# Nanobody variants against a RelE/StbE family toxin

Target, a RelE/StbE family addiction module toxin from Bacillota: MCYRQGMEKPKFDFIRRKDGSSEFEDFLNSIPEKDAAKLLAVIKRSEEHGLLVAQRMEWVKKLDSDLYELRSKVGSNIQRAIYFQKVGNEYLITHGFTKKQQRTPRSEIEHARRMREEYEKGNNYE

Starting binder, a nanobody (VHH): EVQLVESGGGLVQAGGSLRLFCAASGFTVSDYDMSWLRQAPGKRREWVALISPSGRTNYADSVKDRFTISRDNAKNTVSLQMNSLKPEDTAIYFCARYTKGGILDLLDRRYYWGQGTQVTVSS

In silico complex, binder last:
């Protein structure tokens, strides 16, 4: 058994473009305000309680090799945010999307992969 | 209430210089990414420059090496020094506040803009 990964509480941030804007902010502005607030609340609870609790509560889920998703729902509206580990307890959200099918679309995973690659090349702001 | 007021615009000859100022109230400029944007007649608003809370700066390719963004935390202002001005720099220039880092700050995702200041570069 792996020892506890939640000894350090996670800190979430998000990838920004060169001009300081971000896909994640664009997404939050594109959905109803209570859906955005709920997703942000889930992210905050994941920070407060740690990733082991977050996984048990189904607030987070592993998608592929090194990509994960944050998960929230308001009624029938299902929102997701894909993230990856930056360093240590720091994590970066690439983008969000509204889920229309049971499984996360392959295109969203590939988009997150490209965003991570661009970030790691130093093409994004900070 | 958050307010941004731009000033310092005017008419200048090509090759000249101009300095724009942005006075901010209702928040501390050093806590946010602050940007200059511009809009020429009939065109979409475009990003010009950004300064981060840590003081790191970024510029659009079209203005790089000619424009310098800076801020004065004591006066709570942001400035844009514009050198080697060209007729294509003619636009209304806006000061904008973006969100700061951290997830909780996204509960207030409103971008704020001033009314802008006109810069006209004659040939």
């Amino acid at each position: 058994m792996c020892y506890r990964q939640g000894m350090e509480k996670p800190k979430f941030d998000f990838i920004r473009r060169k001009d300081g804007s971000s896909e994640f902010e664009d997404f939050l502005n594109s959905i109803p305000e209570k859906d955005a607030a709920k997703l942000l609340a889930v992210i905050k609870r994941s920070e407060e309680h740690g990733l082991l609790v977050a996984q048990r509560m189904e607030w987070v889920k592993k998608l592929d090799s090194d990509l994960y998703e944050l998960r929230s729902k308001v009624g029938s509206n299902i929102q997701r945010a894909i993230y990856f580990q930056k360093v240590g307890n720091e994590y970066l959200i690439t983008h969000g999307f509204t889920k229309k099918q049971q499984r996360t679309p392959r295109s969203e995973i590939e988009h997150a992969r490209r965003m991570r690659e661009e970030y790691e090349k130093g093409n994004n702001y900070e | 209430e958050v307010q941004l007021v731009e000033s310092g615009g005017g008419l200048v000859q090509a090759g000249g210089s101009l300095r724009l100022f942005c006075a901010a109230s209702g928040f501390t400029v050093s806590d946010y990414d602050m940007s200059w944007l511009r809009q020429a007649p009939g065109k979409r608003r475009e990003w010009v420059a950004l300064i981060s809370p840590s003081g790191r700066t970024n510029y659009a390719d079209s203005v790089k090496d000619r424009f310098t963004i800076s801020r004065d935390n004591a006066k709570n202002t942001v400035s844009l020094q514009m050198n080697s001005l060209k007729p294509e720099d003619t636009a209304i220039y806006f000061c904008a506040r973006y969100t700061k880092g951290g997830i909780l700050d996204l509960l207030d995702r409103r971008y704020y803009w001033g009314q802008g200041t006109q810069v006209t570069v004659s040939s």

In the starting complex, the binder's CDR3 loop laid Ile103, Leu106 and Leu107 against a hydrophobic patch formed by target Phe12, Phe14, Phe24, Leu28, Leu40 and Ile43. Binder Arg109 and Tyr111 made polar contacts along its rim. Binder Trp47, Asp61 and part of CDR2 met a target loop at Lys18 and Asp19, with binder Tyr98 resting on the adjacent Gly20.

All structures here were computer models, and the effects on binding were predicted from them, not measured. Residues are numbered sequentially along each chain, not by an antibody scheme.

## CDR3 and the hydrophobic patch

The first design put lysine in place of Tyr98 and methionine in place of Arg109, both in CDR3, and ranked worse than the start. Tyr98 had touched target Gly20, while Arg109 had formed a salt bridge with target Glu33 and hydrogen bonds to Asn29 and the Leu28 backbone. Methionine cannot supply those polar interactions, but the variant could not be placed reliably on the target, and neither mutation could be singled out. The start remained the working design.

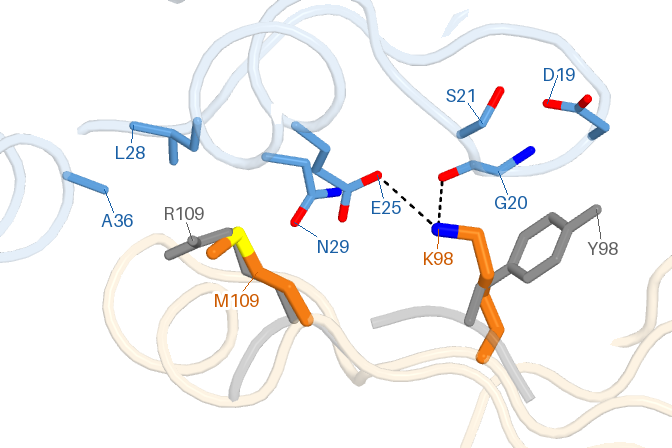
Lysine in place of Tyr98 and methionine in place of Arg109, with old side chains gray, new ones orange, and target residues including Gly20, Leu28 and Asn29 blue. The close-ups each come from a single predicted structure, whose polar contacts are dashed; the text follows the consensus of the predictions, so the two can differ.

Histidine in place of Leu104, also in CDR3, ranked better. The leucine had leaned on target Lys44. Histidine kept that contact, reached Ile43 and formed a hydrogen bond to Glu47 on the same helix. A ring with polar nitrogens plausibly suited this charged edge of the patch better than a hydrocarbon did. Elsewhere, binder Arg109 exchanged contacts with target Leu28 and Asn29 for a salt bridge to Glu25. His104 was carried into the working design.

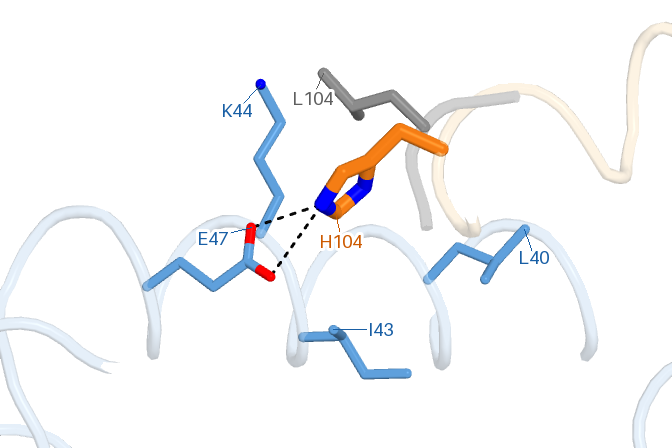
Histidine in place of Leu104, beside target Leu40, Ile43, Lys44 and Glu47.

Arginine in place of Leu106, two residues along the loop, was expected to hurt. The leucine had nestled among target Phe14, Phe24, Glu25 and Leu28, whereas arginine only grazed Leu40. Binder Leu107 also lost its hold on target Ala37 and Leu40, and binder Lys100 came close to the like-charged target Arg16. The likely problem was that a charged side chain could not settle into this largely nonpolar surface. Leu106 stayed.

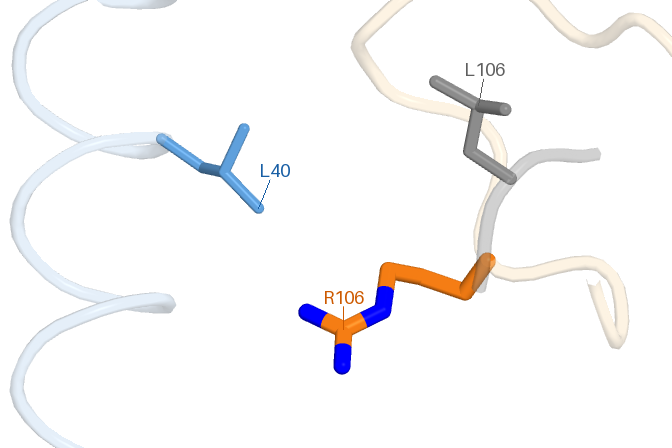
Arginine in place of Leu106 near target Leu40, with the old binder laid onto the new pose.

## The binder face near the target's Asp19 loop

With phenylalanine in place of Leu50, in CDR2, the design ranked far worse than the working design. Leucine had contacted target Asp19 and Tyr125, and the ring lay against Asp19 and Gly20. Binder Arg109 lost its salt bridge to target Glu25 but regained contact with Leu28. The larger, stiffer side chain may have fitted poorly, although these modest contact changes did not explain so large a drop.

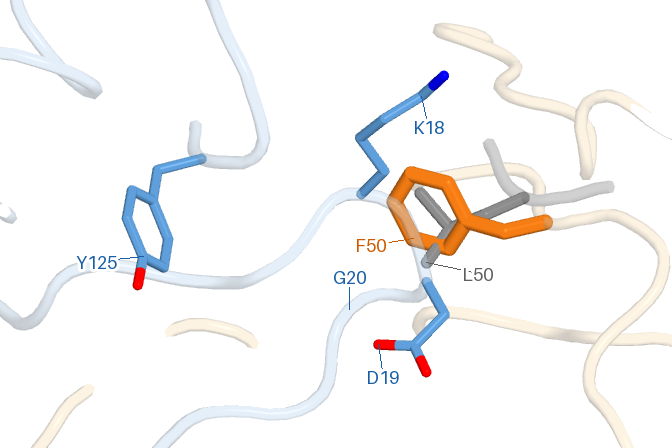
Phenylalanine in place of Leu50, with target Lys18, Asp19, Gly20 and Tyr125.

Glutamine in place of Leu50, combined with isoleucine in place of Leu107 in CDR3, was expected to give a far weaker binder. Leu50 had sat against target Asp19 and Tyr125, and Leu107 against Ala36, Ala37 and Leu40. Glutamine adds polarity and isoleucine moves a branch closer to the backbone, so either could have disturbed a nonpolar fit. No dependable model of the complex emerged to tell them apart, and both leucines were retained.

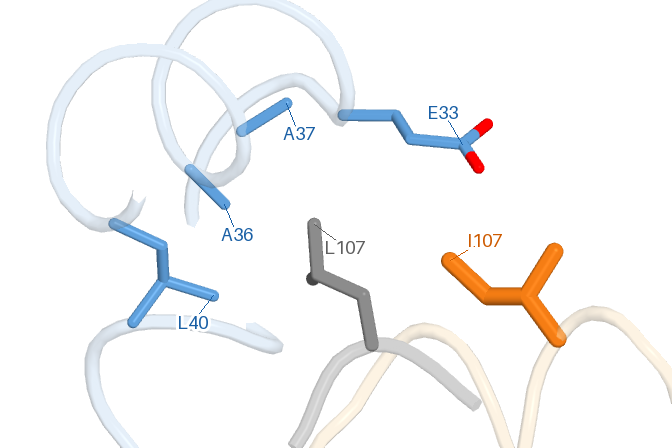
Isoleucine in place of Leu107, laid onto the earlier design's pose beside target Glu33, Ala36, Ala37 and Leu40.

Alanine in place of Asp33 in CDR1, together with serine in place of Thr99 in CDR3, was predicted to stabilize the complex. Asp33 had made a salt bridge with target Arg16 and a hydrogen bond to Tyr125, while alanine simply rested on Gly20. Thr99 had scarcely reached target Glu25, but serine hydrogen-bonded to both Arg16 and Glu25, using its backbone as well as its side chain.

The binder also shifted on the target. Its Trp47 and Leu50 lost their contacts with the Lys18–Asp19 stretch, while framework Leu37 met target Asn29 and framework Arg44 bonded to target Thr98 and the Ser30 backbone. The two smaller side chains may have allowed a seating that was worth more than the lost salt bridge, though neither was tested alone. Both joined His104 in the working design.

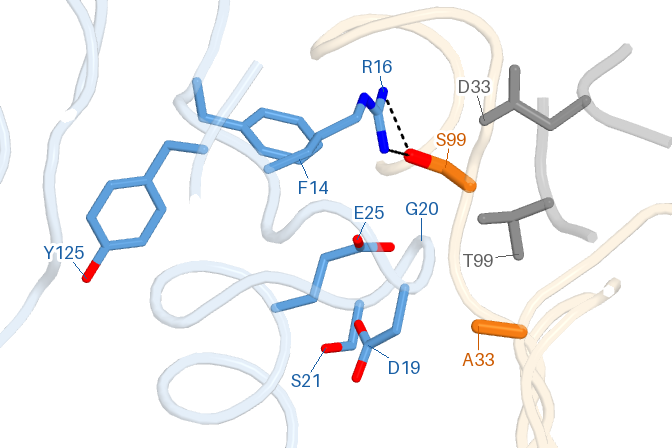
Alanine in place of Asp33 and serine in place of Thr99, with target residues including Arg16, Gly20, Glu25 and Tyr125.

## CDR3 along the target's strand and helices

Tyrosine in place of Gly102, in CDR3, ranked far worse than this working design. The glycine had lightly brushed target Asp13, Phe14 and Arg16, whereas tyrosine lay against Lys11. The binder moved, returning Trp47 to target Lys18 and Asp19 and losing the contacts of Ala33 with Gly20, Leu37 with Asn29, and Arg44 with Ser30. This suggested that the newer seating could not accommodate a bulky residue beside the target strand.

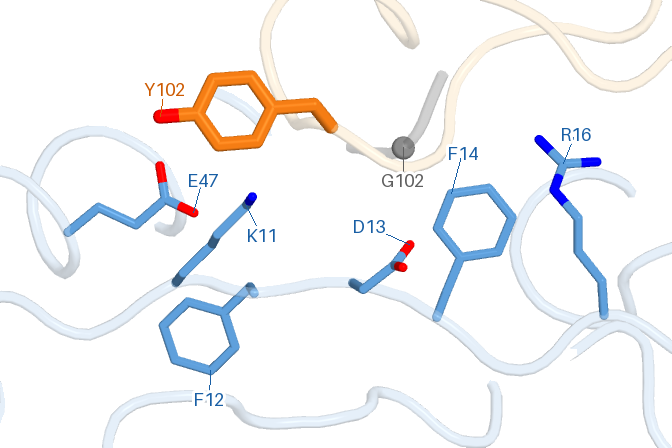
Tyrosine in place of Gly102, with target residues including Lys11, Asp13, Phe14 and Arg16.

Tryptophan in place of Arg109 left the ranking about the same. In the working design, this CDR3 arginine lay across target Leu28, Ala36 and Leu40 and hydrogen-bonded to Asn29 and the Leu28 backbone. Tryptophan made no consistent contact with the target. Arginine's interactions apparently added little net benefit, perhaps because fixing a flexible, well-hydrated side chain carries its own cost. The mutation was not adopted.

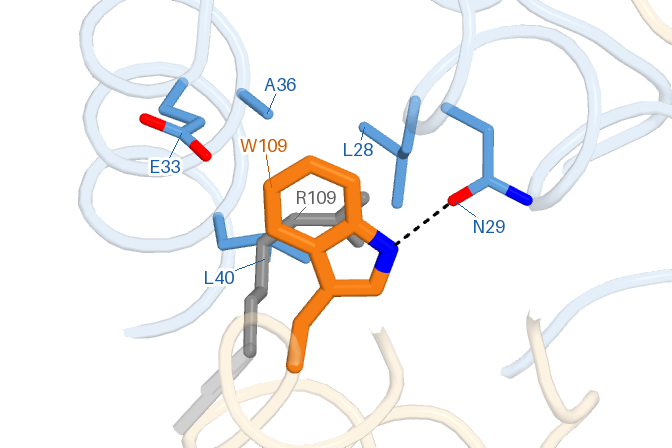
Tryptophan in place of Arg109, with target Leu28, Asn29, Glu33, Ala36 and Leu40.

A design with histidine in place of Tyr98 and tryptophan in place of Gly101, both in CDR3, was expected to be a weaker binder. Tyr98 had lain along target Ser21, Glu25 and Asp26, with a hydrogen bond to Asp26, and histidine touched only Gly20. Where Gly101 had just skimmed target Arg16, tryptophan covered Arg16 and Gly20 and bonded to Glu126. Those gains evidently did not offset the losses, which included binder Leu37 and Arg44 leaving target Asn29 and Ser30 as the pose shifted. Either mutation could have been responsible.

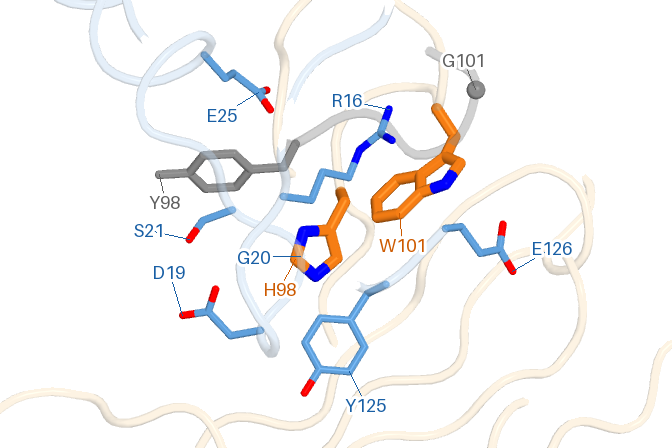
Histidine in place of Tyr98 and tryptophan in place of Gly101, with target residues including Arg16, Gly20, Glu25 and Glu126.

Leucine in place of Ile103 was predicted to make little difference. Isoleucine had reached from CDR3 to target Phe12, Phe14, Phe24, Leu40 and Ile43. Leucine kept Phe12, Phe14 and Ile43 and added a hydrogen bond from its backbone to Asp13. The patch seemed to accept either shape of a nonpolar side chain this size, and the working design kept isoleucine.

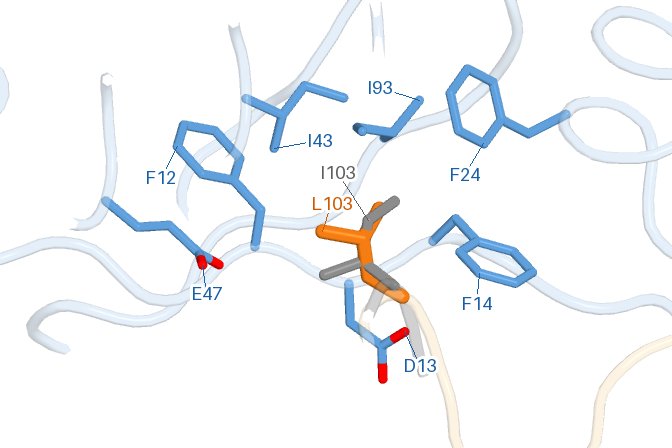
Leucine in place of Ile103, among target residues including Phe12, Asp13, Phe14, Phe24 and Ile43.

Pairing phenylalanine in place of Tyr98 with tyrosine in place of Gly102 was predicted to destabilize the complex greatly. Phenylalanine, which lacks tyrosine's hydroxyl, made no bond to target Asp26 and sat on Gly20 instead. Tyr102 made only glancing contact with target Asp13, and the binder again slid toward its earlier seating. Because tyrosine at 102 had already ranked far worse alone, this design did not establish what the hydroxyl at 98 was worth.

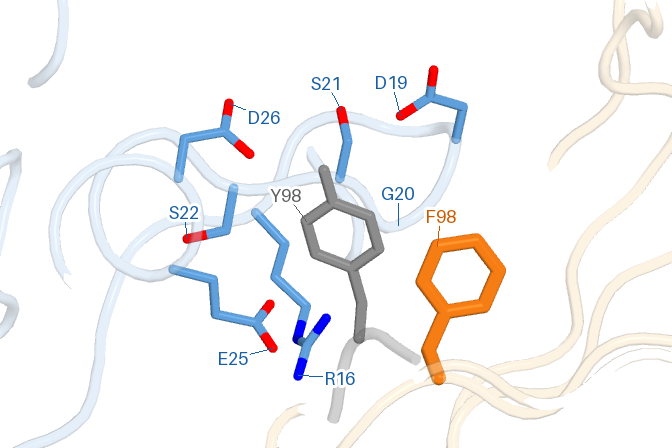
Phenylalanine in place of Tyr98, with target residues including Arg16, Gly20, Ser21, Glu25 and Asp26.

Asparagine in place of Gly102 ranked far worse. It lost glycine's light contacts with target Asp13, Phe14 and Arg16 and found no lasting partner, while binder Trp47 returned to the target loop and Leu37 left target Asn29. A modest polar side chain thus fared much like a large aromatic one. The position probably needed either the absence of a side chain or a backbone conformation that glycine adopts most easily.

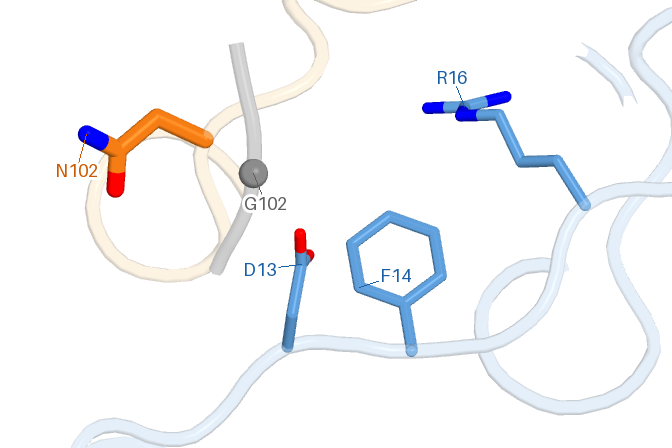
Asparagine in place of Gly102, with target Asp13, Phe14 and Arg16.

## The polar rim from Asp19 to Asn29

Asparagine in place of Ser52 in CDR2, along with phenylalanine in place of Tyr98, was expected to hurt substantially. Serine had touched target Asp19, whereas asparagine lay against Tyr125 and bonded to its backbone. Phe98 again sat on target Gly20, away from Ser21, Glu25 and Asp26, and the pose shifted back toward Lys18 and Asp19. With Gly102 intact, this hinted that the bond from Tyr98 to target Asp26 helped hold the newer seating, but Asn52 could equally have caused the drop.

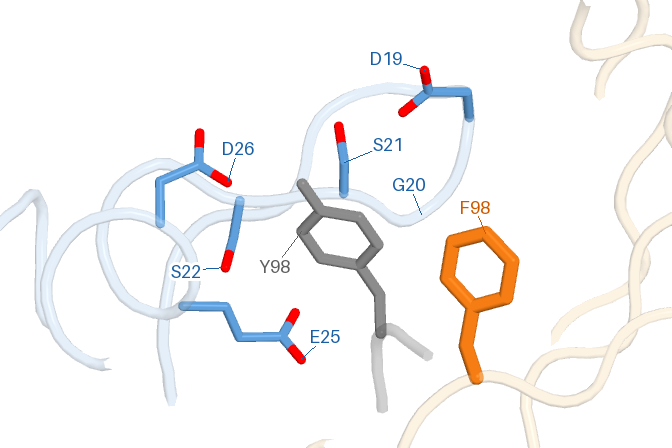
Phenylalanine in place of Tyr98, with target Asp19, Gly20, Ser21, Ser22, Glu25 and Asp26.

Tyrosine in place of Arg109 ranked about level with the working design. Arginine's contacts with target Leu28, Asn29, Ala36 and Leu40 disappeared, and the ring formed no stable ones of its own. As with tryptophan, the rest of the interface appeared able to manage without this side chain.

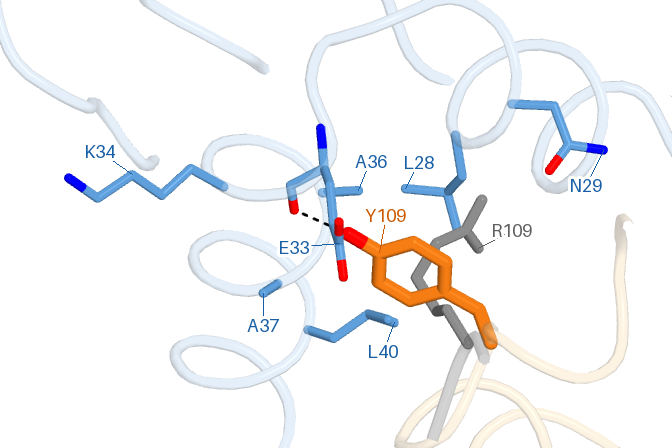
Tyrosine in place of Arg109, with target residues including Leu28, Asn29, Glu33, Ala36 and Leu40.

Aspartate in place of Arg109, a reversal of charge, was expected neither to help nor to hurt appreciably. The short acidic side chain held none of arginine's contacts. Elsewhere, binder Ile103 picked up target Asp13, and binder His104 lost its hydrogen bond to target Glu47. Position 109 again looked tolerant, and the histidine's bond did not seem indispensable in this seating. Arg109 stayed.

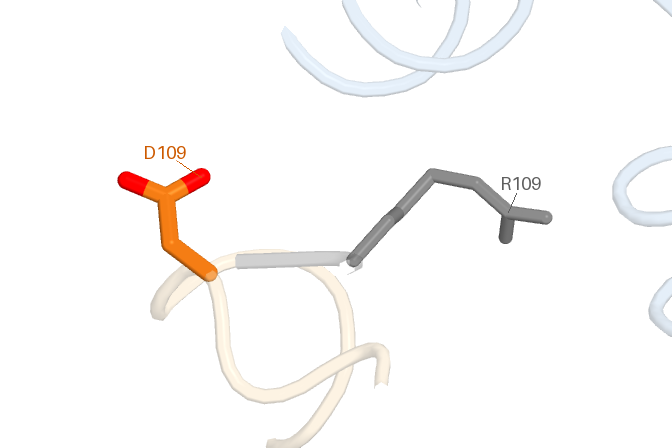
Aspartate in place of Arg109, with the old binder laid onto the new pose and no target residue close enough to draw.

## The whole interface

The best design overall carried alanine in place of Asp33, serine in place of Thr99 and histidine in place of Leu104. It ranked far better than the start, and its interface was modelled with confidence.

Its sequence: EVQLVESGGGLVQAGGSLRLFCAASGFTVSDYAMSWLRQAPGKRREWVALISPSGRTNYADSVKDRFTISRDNAKNTVSLQMNSLKPEDTAIYFCARYSKGGIHDLLDRRYYWGQGTQVTVSS

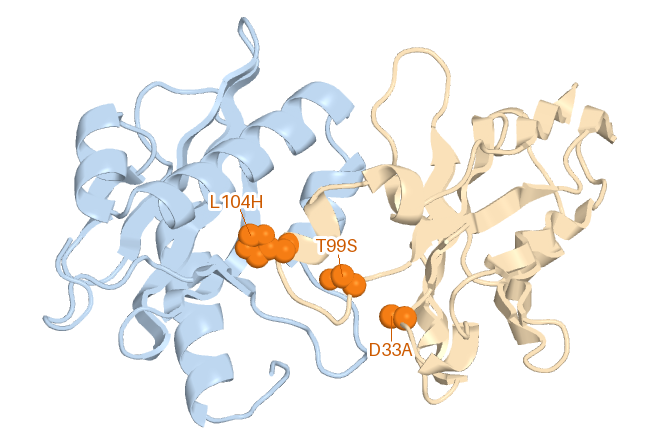
The whole final complex, with the target pale blue, the binder pale orange and the side chains that differ from the start as orange spheres.

The predictions favored a CDR3 that covered the target's hydrophobic patch with aliphatic side chains: isoleucine or leucine at binder position 103, and leucine at 106. Leu107 lay alongside them, although it was never changed alone. At the charged edge near target Lys44 and Glu47, histidine was preferred to leucine at 104.

They also favored the small pair Ala33 and Ser99, with the serine bonding to target Arg16 and Glu25. In the accompanying pose, binder framework residues Leu37, Arg44, Arg45 and Trp113 engaged the target around Asn29, and binder Tyr98 bonded to target Asp26. Every design that replaced Tyr98 ranked worse, so tyrosine was the safer choice, although each carried a second mutation.

The changes to avoid in the binder were a side chain at Gly102, a charged residue such as arginine at 106 and, at least in the earlier pose, phenylalanine at 50. Contacts alone were a poor guide to what the predictions valued: the well-connected Arg109 could be exchanged for aromatic or acidic residues with little effect, while both replacements for Gly102, which hardly met the target, ranked far worse.